The target is the ACB domain of bovine acyl-CoA-binding domain-containing protein 5.

Target sequence (residues unprefixed): HETRFEAAVKVIQSLPKNGSFQPTNEMMLKFYSFYKQATEGPCKLSKPGFWDPVGRYKWDAWSSLGDMTKEEAMIAYVEEMKKILETMPM

Starting antibody Fv (heavy chain H:, light chain L:, each numbered sequentially): VH: EVQLVQSGAEVKKPGSSVKVSCKASGYISDTSAFHWVRQAPGQGLEWIGEILALFGATKYNQKFKDRATLTVDKSTSTAYMELSSLRSEDTAVYYCARVVNSYDSKPTIVWGQGTLVTVSS VL: DIQMTQSPSSVSASVGDRVTITCKASQSIDDELAWYQQKPGKSPKLLIYKANNKASGVPSRFSDSGSGTDFTLTISSLQPEDFATYFCQQMDENPTTFGGGTKVEIK

Folding the sequences together gives this model.
């Protein structure tokens, strides 16, 4: 799982720079949350306030994964990447 | 200074939809969140939802989640709120408000001038 | 949803008077409260955010106090331009909710 996850992270990081396909902002938020859960585990940060909109959305996405294990988050990241690649024009 | 200019007043029939625009007079920062709030005659303010410009991510008041749609077009610096299946109790002034966090200065919130939507047969 | 109970609903006052407005939250919201001024036909204007933080350009006569559930806005010496409706907003959880408003009228 770790090797597939690391490869998937590199693929996702390269999409905005090298291709005609760009992930939606919603897709990027999903990838952010799975990445944080996979690398750091469940969210332990305090909820950001109203006046930090970006922080609140990121926190909500990460914290919503609950007790998902690091291994489960790695798998989820890879599976979400597969969904995105299936929708890319060939 | 950023200003928000909303589209004009509308009169709608029950069952129809309305789409209110909210144009920012400058660059929309990715850290911007647009909130939509309404104020019915003789009533207090009621939050409809918010949209974060960076992710296009939305949160809705549960009361409106099946009828409200929030979008942002960064190329025109315009936020939109669409409310469907209109009823007479949806008659209100609809406000957009933009929240911007400046990393090393006070946060700001700027409100549009409001858009009266009247729903009548 | 967090209920915001605001009192009084109106107050009649003269220029120079001290005016006090309260908001009570149905549960603790820590310091996640804002105060707004709204004049007839106009959009709201932010006065205070995250309790005790004045927005830019807000005169020193506006202040607030409180945390948790009980919050107070004070206008220490009312000016002619202060006749308006004031309301609070809790920003601790969605849906963000507002007090019912307090109309400050000339006596």
């Amino acid at each position: 799982h770790e090797t597939r996850f690391e490869a998937a992270v590199k693929v996702i990081q390269s999409l905005p720079k090298n291709g005609s396909f760009q992930p939606t902002n919603e897709m990027m938020l999903k990838f952010y949350s799975f990445y944080k859960q996979a690398t750091e585990g469940p969210c332990k940060l305090s909820k950001p306030g109203f006046w930090d909109p970006v922080g609140r959305y990121k926190w909500d996405a990460w914290s919503s994964l609950g007790d998902m294990t690091k291994e489960e988050a790695m798998i989820a990241y890879v599976e979400e990447m597969k969904k995105i690649l299936e929708t890319m024009p060939m | 200074e950023v200003q928000l200019v909303q589209s004009g007043a509308e009169v709608k029939k029950p069952g129809s939809s309305v789409k209110v625009s909210c144009k920012a007079s400058g660059y929309i920062s990715d850290t911007s969140a647009f909130h939509w709030v309404r104020q019915a005659p003789g009533q207090g303010l009621e939050w409809i939802g918010e949209i974060l410009a960076l992710f296009g991510a939305t949160k809705y008041n549960q009361k409106f989640k099946d009828r409200a749609t929030l979008t942002v077009d960064k190329s025109t610096s315009t936020a939109y709120m669409e409310l469907s299946s209109l009823r007479s109790e949806d008659t209100a002034v609809y406000y957009c408000a933009r929240v911007v966090n400046s990393y090393d200065s006070k946060p700001t919130i700027v409100w549009g001038q409001g858009t009266l939507v009247t729903v009548s047969s | 949803d967090i209920q915001m109970t605001q009192s009084p609903s109106s107050v009649s006052a003269s220029v120079g008077d001290r005016v006090t407005i309260t908001c009570k939250a149905s549960q603790s919201i820590d310091d996640e409260l804002a105060w707004y001024q709204q004049k007839p036909g106009k959009s709201p204007k932010l006065l205070i955010y995250k309790a005790n933080n004045k927005a830019s350009g807000v005169p020193s006569r506006f202040s607030d106090s409180g945390s948790g559930t009980d919050f107070t806005l004070t206008i220490s010496s009312l000016q002619p331009e202060d006749f308006a409706t004031y309301f609070c907003q809790q920003m601790d959880e969605n849906p963000t909710t507002f007090g019912g408003g307090t109309k400050v009228e000339i006596k």

All structures and outcomes here are computed predictions, not measurements.

## Trial 1

Q: What does leucine in place of framework residue L:Tyr49 do?

A: It is predicted to be harmful. Neither version docks reliably, so contacts cannot explain the cost of losing the ring. The starting antibody remains the working design.

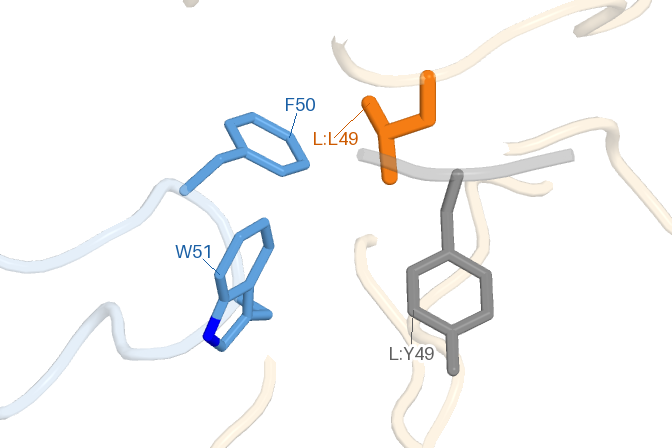
Leucine in place of L:Tyr49, with the old side chain gray, the new orange, and target Phe50 and Trp51 blue. The close-ups each come from a single predicted structure, whose polar contacts are dashed; the description keeps to bonds found in a majority of the models.

## Trial 2

Q: What about leucine in place of both H:Lys59 (CDR-H2) and L:Gln89 (CDR-L3), with histidine in place of L:Glu32 (CDR-L1)?

A: The set is predicted to be harmful and is dropped. It removes two charges, but no dependable pose shows whether they matter.

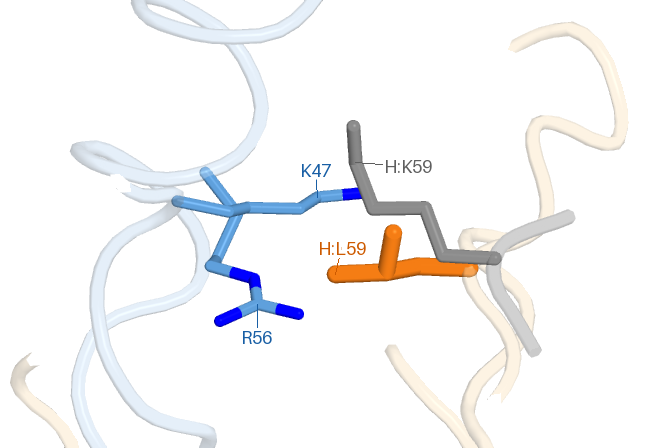
Leucine in place of H:Lys59, overlaid in the new pose, with target Lys47 and Arg56.

## Trial 3

Q: How does arginine in place of L:Glu32 fare?

A: This charge reversal is predicted to be harmless, without benefit. Docking stays uncertain, and glutamate is retained.

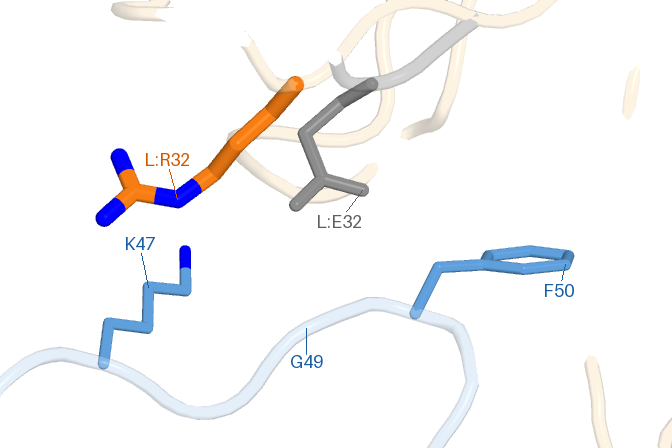
Arginine in place of L:Glu32, with target Lys47, Gly49 and Phe50.

## Trial 4

Q: What follows from methionine in place of H:Leu52 (CDR-H2), tyrosine in place of H:Lys59 and valine in place of L:Tyr49?

A: The predicted effect is neutral, and none is kept. A credible pose does emerge: H:Met52 lies against target Pro53, Arg56 and Tyr57, H:Tyr59 hydrogen-bonds to Asp60, and L:Val49 meets Trp51. Plausible contacts alone need not make a better design.

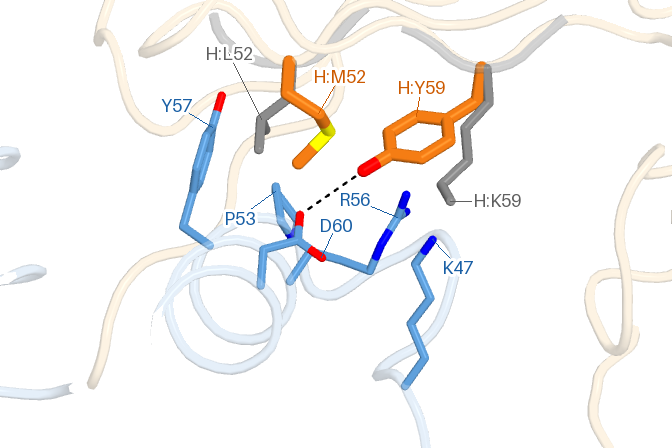
Methionine in place of H:Leu52 and tyrosine in place of H:Lys59, overlaid in the new pose, with target Pro53, Arg56, Tyr57 and Asp60.

## Trial 5

Q: What about threonine in place of H:Leu54 and arginine in place of H:Phe55 (both CDR-H2), plus leucine in place of L:Met91 (CDR-L3)?

A: Together they are predicted to be harmful and are discarded. Losing two hydrophobic loop residues may contribute, though there is no reliable pose to check.

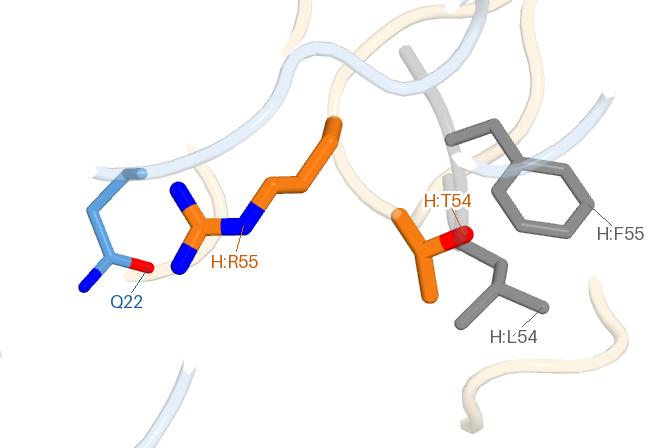
Threonine in place of H:Leu54 and arginine in place of H:Phe55, overlaid in the new pose, with target Gln22.

## Trial 6

Q: What happens with histidine in place of H:Leu54, valine in place of H:Lys59 and tryptophan in place of H:Val99 (CDR-H3)?

A: A harmful effect is predicted, so the working design stands. With docking unresolved, the cause is unclear.

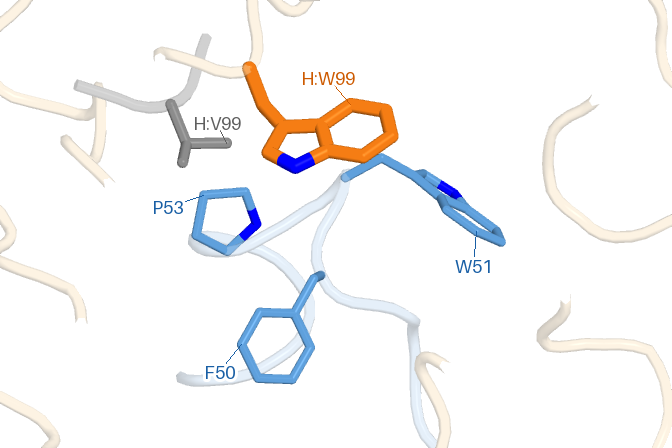
Tryptophan in place of H:Val99, with target Phe50, Trp51 and Pro53.

## Trial 7

Q: What does isoleucine in place of L:Met91 do?

A: It is predicted to be harmless but is not adopted. Exchanging a flexible hydrophobic side chain for a branched one leaves the pose unsettled.

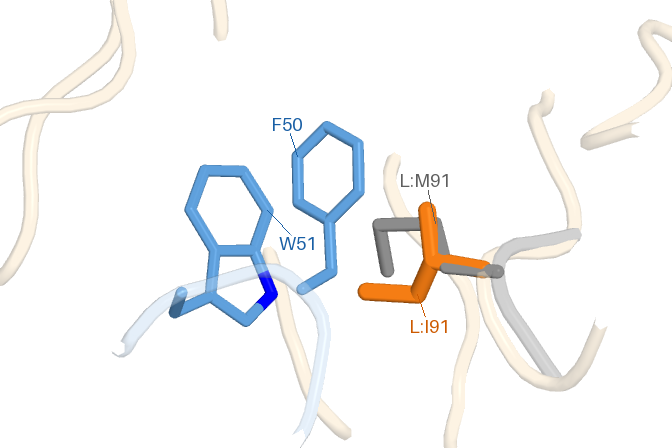
Isoleucine in place of L:Met91, overlaid in the new pose, with target Phe50 and Trp51.

## Trial 8

Q: What about proline in place of H:Ala33 (CDR-H1), aspartate in place of H:Gly56 (CDR-H2) and glutamine in place of L:Met91?

A: The trio is predicted to be very helpful and enters the working design. Uncertain docking gives way to a defined pose. L:Gln91 nestles against target loop residues Phe50 and Trp51, hydrogen-bonds to Trp51 and makes a backbone hydrogen bond to Arg56. H:Pro33 rests on Pro53 in a target helix, while H:Asp56 only grazes Asn25 and Glu26.

Glutamine may suit this loop by combining methionine's reach with a hydrogen-bonding amide, and proline may stiffen CDR-H1. No mutation can be credited individually.

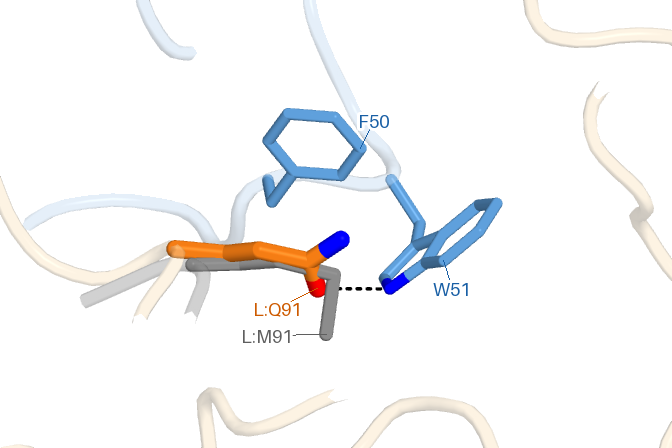
Glutamine in place of L:Met91, with target Phe50 and Trp51.

## Trial 9

Q: What comes of lysine in place of both H:Thr31 (CDR-H1) and L:Asp92 (CDR-L3), with arginine in place of L:Glu32?

A: These are predicted to be harmless overall and are not kept. H:Lys31 contacts target Val54, as threonine does. L:Arg32 gives up glutamate's packing against Gly49 and hydrogen bond to the Phe50 backbone, and sits near the similarly charged Arg56. L:Lys92 keeps the backbone hydrogen bond to Arg56 but loses the one to Lys47. A new contact between L:Lys50 and Trp51 may partly compensate.

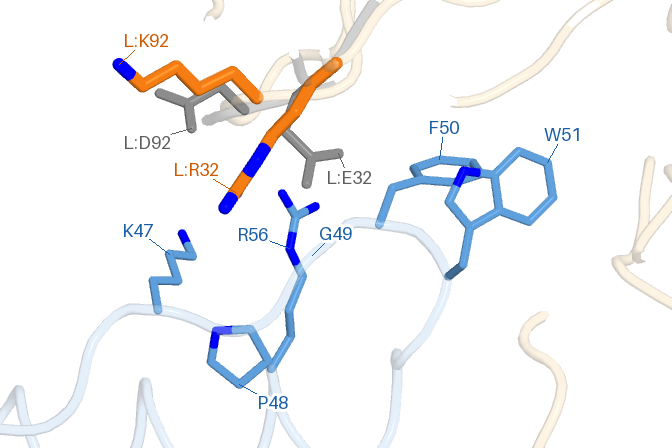
Arginine in place of L:Glu32 and lysine in place of L:Asp92, with target Lys47, Gly49, Phe50 and Arg56.

## Trial 10

Q: How do lysine in place of H:Pro33, isoleucine in place of H:Val99 and glutamate in place of L:Asp92 fare?

A: They are predicted to be very harmful and are rejected. The pose becomes unreliable, where previously H:Pro33 meets target Pro53, H:Val99 meets Phe50 and Trp51, and L:Asp92 bonds to Lys47 and Arg56. A long, charged lysine may fit poorly against Pro53, though the subtler mutations could also contribute.

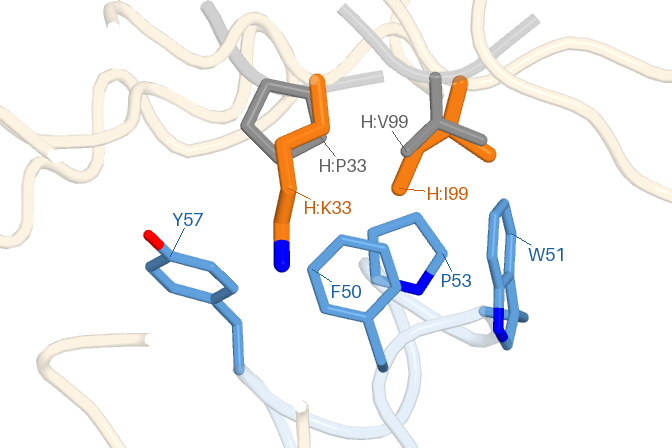
Lysine in place of H:Pro33 and isoleucine in place of H:Val99, with target Phe50, Trp51, Pro53 and Tyr57.

## Trial 11

Q: What does asparagine in place of H:Asp56 do?

A: It is predicted to be slightly helpful and is carried forward. Aspartate brushes target Asn25 and Glu26, whereas asparagine brushes only Glu26. The similarly sized, neutral amide probably eases repulsion from that acidic residue.

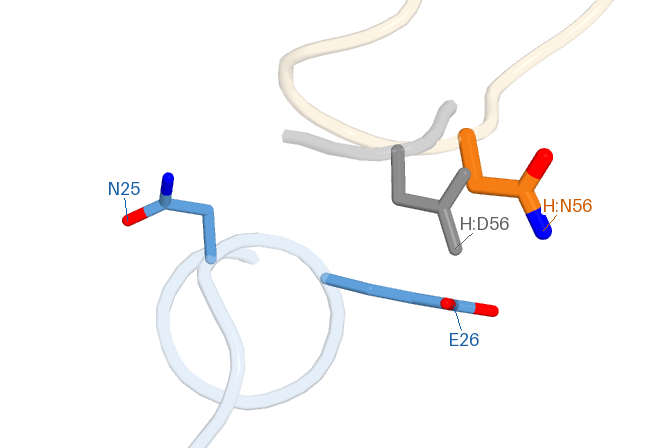
Asparagine in place of H:Asp56, with target Asn25 and Glu26.

## Trial 12

Q: What about isoleucine in place of H:Glu50 (CDR-H2), with tyrosine in place of both H:Lys59 and L:Gln91?

A: The combination is predicted to be very harmful, leaving the working design unchanged. No trustworthy pose remains. Isoleucine cannot reproduce H:Glu50's hydrogen bond to target Tyr57. H:Lys59 lies along Tyr57 and forms a salt bridge with Asp60, which tyrosine cannot make. A ring at L:91 may also crowd Phe50 and Trp51, where glutamine fits. These possible costs cannot be separated.

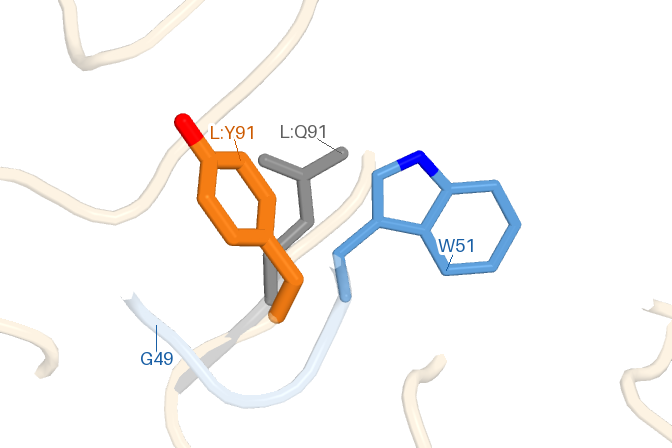
Tyrosine in place of L:Gln91, overlaid in the new pose, with target Gly49 and Trp51.

## Trial 13

Q: How does glycine in place of H:Thr31 fare?

A: A slightly helpful effect is predicted, and glycine joins the working design. Threonine sits against target Val54, while glycine merely skims Pro53 and Val54. Reduced contact does not explain the gain, though extra backbone freedom might.

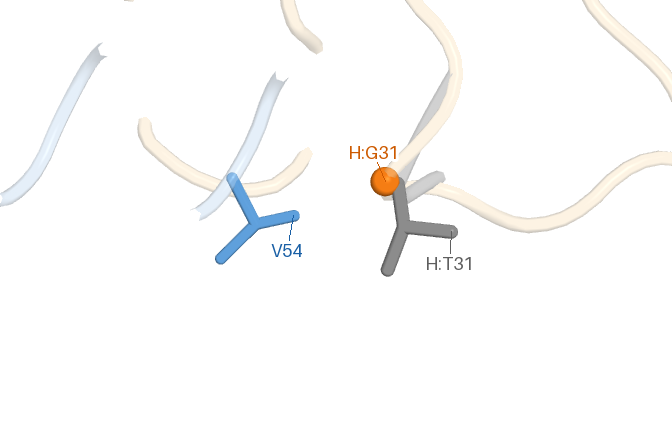
Glycine in place of H:Thr31, with target Val54.

## Trial 14

Q: What happens with valine in place of H:Pro33, tryptophan in place of H:Leu52 and leucine in place of H:Pro107 (CDR-H3)?

A: This set is predicted to be very harmful and is dropped. The outgoing residues touch target Pro53, Tyr57 and Trp51, respectively, and the variant no longer docks convincingly. Removing two prolines may loosen the loops, or tryptophan may be too bulky.

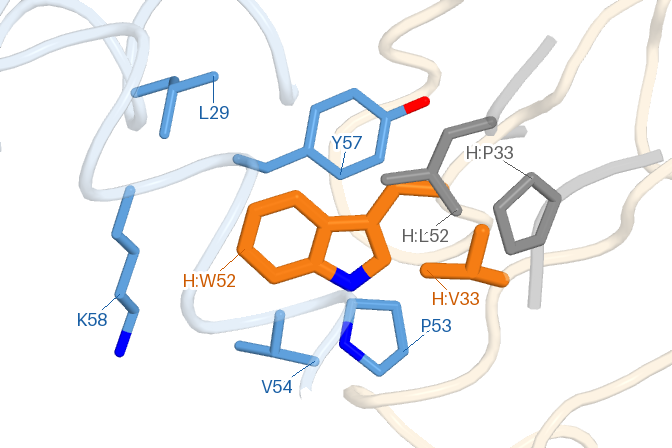
Valine in place of H:Pro33 and tryptophan in place of H:Leu52, with target Pro53, Val54 and Tyr57.

## The resulting design

The best design comes from trial 13: VH: EVQLVQSGAEVKKPGSSVKVSCKASGYISDGSPFHWVRQAPGQGLEWIGEILALFNATKYNQKFKDRATLTVDKSTSTAYMELSSLRSEDTAVYYCARVVNSYDSKPTIVWGQGTLVTVSS VL: DIQMTQSPSSVSASVGDRVTITCKASQSIDDELAWYQQKPGKSPKLLIYKANNKASGVPSRFSDSGSGTDFTLTISSLQPEDFATYFCQQQDENPTTFGGGTKVEIK

It carries H:Gly31, H:Pro33, H:Asn56 and L:Gln91. It is predicted to be far better than the start, with moderate confidence in its interface.

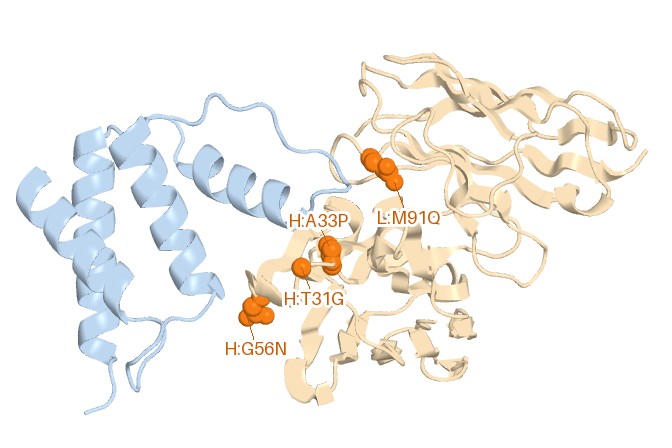
The final complex, with the target pale blue, the binder pale orange and side chains that differ from the start as orange spheres.

## What the target wants

The predictions favor a largely hydrophobic cradle for target Phe50 and Trp51, formed by H:His35, H:Val99, H:Pro107, H:Ile109, L:Leu46 and L:Tyr49, with a hydrogen-bonding glutamine at L:91. L:Glu32 and L:Asp92 add polar contacts but tolerate change.

On the target's helices, they favor compact H:Pro33 against Pro53, hydrophobic H:Leu54 against Val54, and aromatic H:Phe55 spanning Asn25, Leu29, Val54, Tyr57 and Lys58. H:Leu52 and H:Ala57 flank Tyr57, acidic H:Glu50 hydrogen-bonds to it, and basic H:Lys59 pairs with Asp60. Glycine at H:31 and a neutral amide at H:56 bring small gains.

They disfavor leucine alone at L:49, and combinations that replace the loop prolines, make H:54 and H:55 polar, add bulk beside Trp51, or remove the charged partners of Tyr57 and Asp60. Because those mutations come in groups, each individual warning is tentative.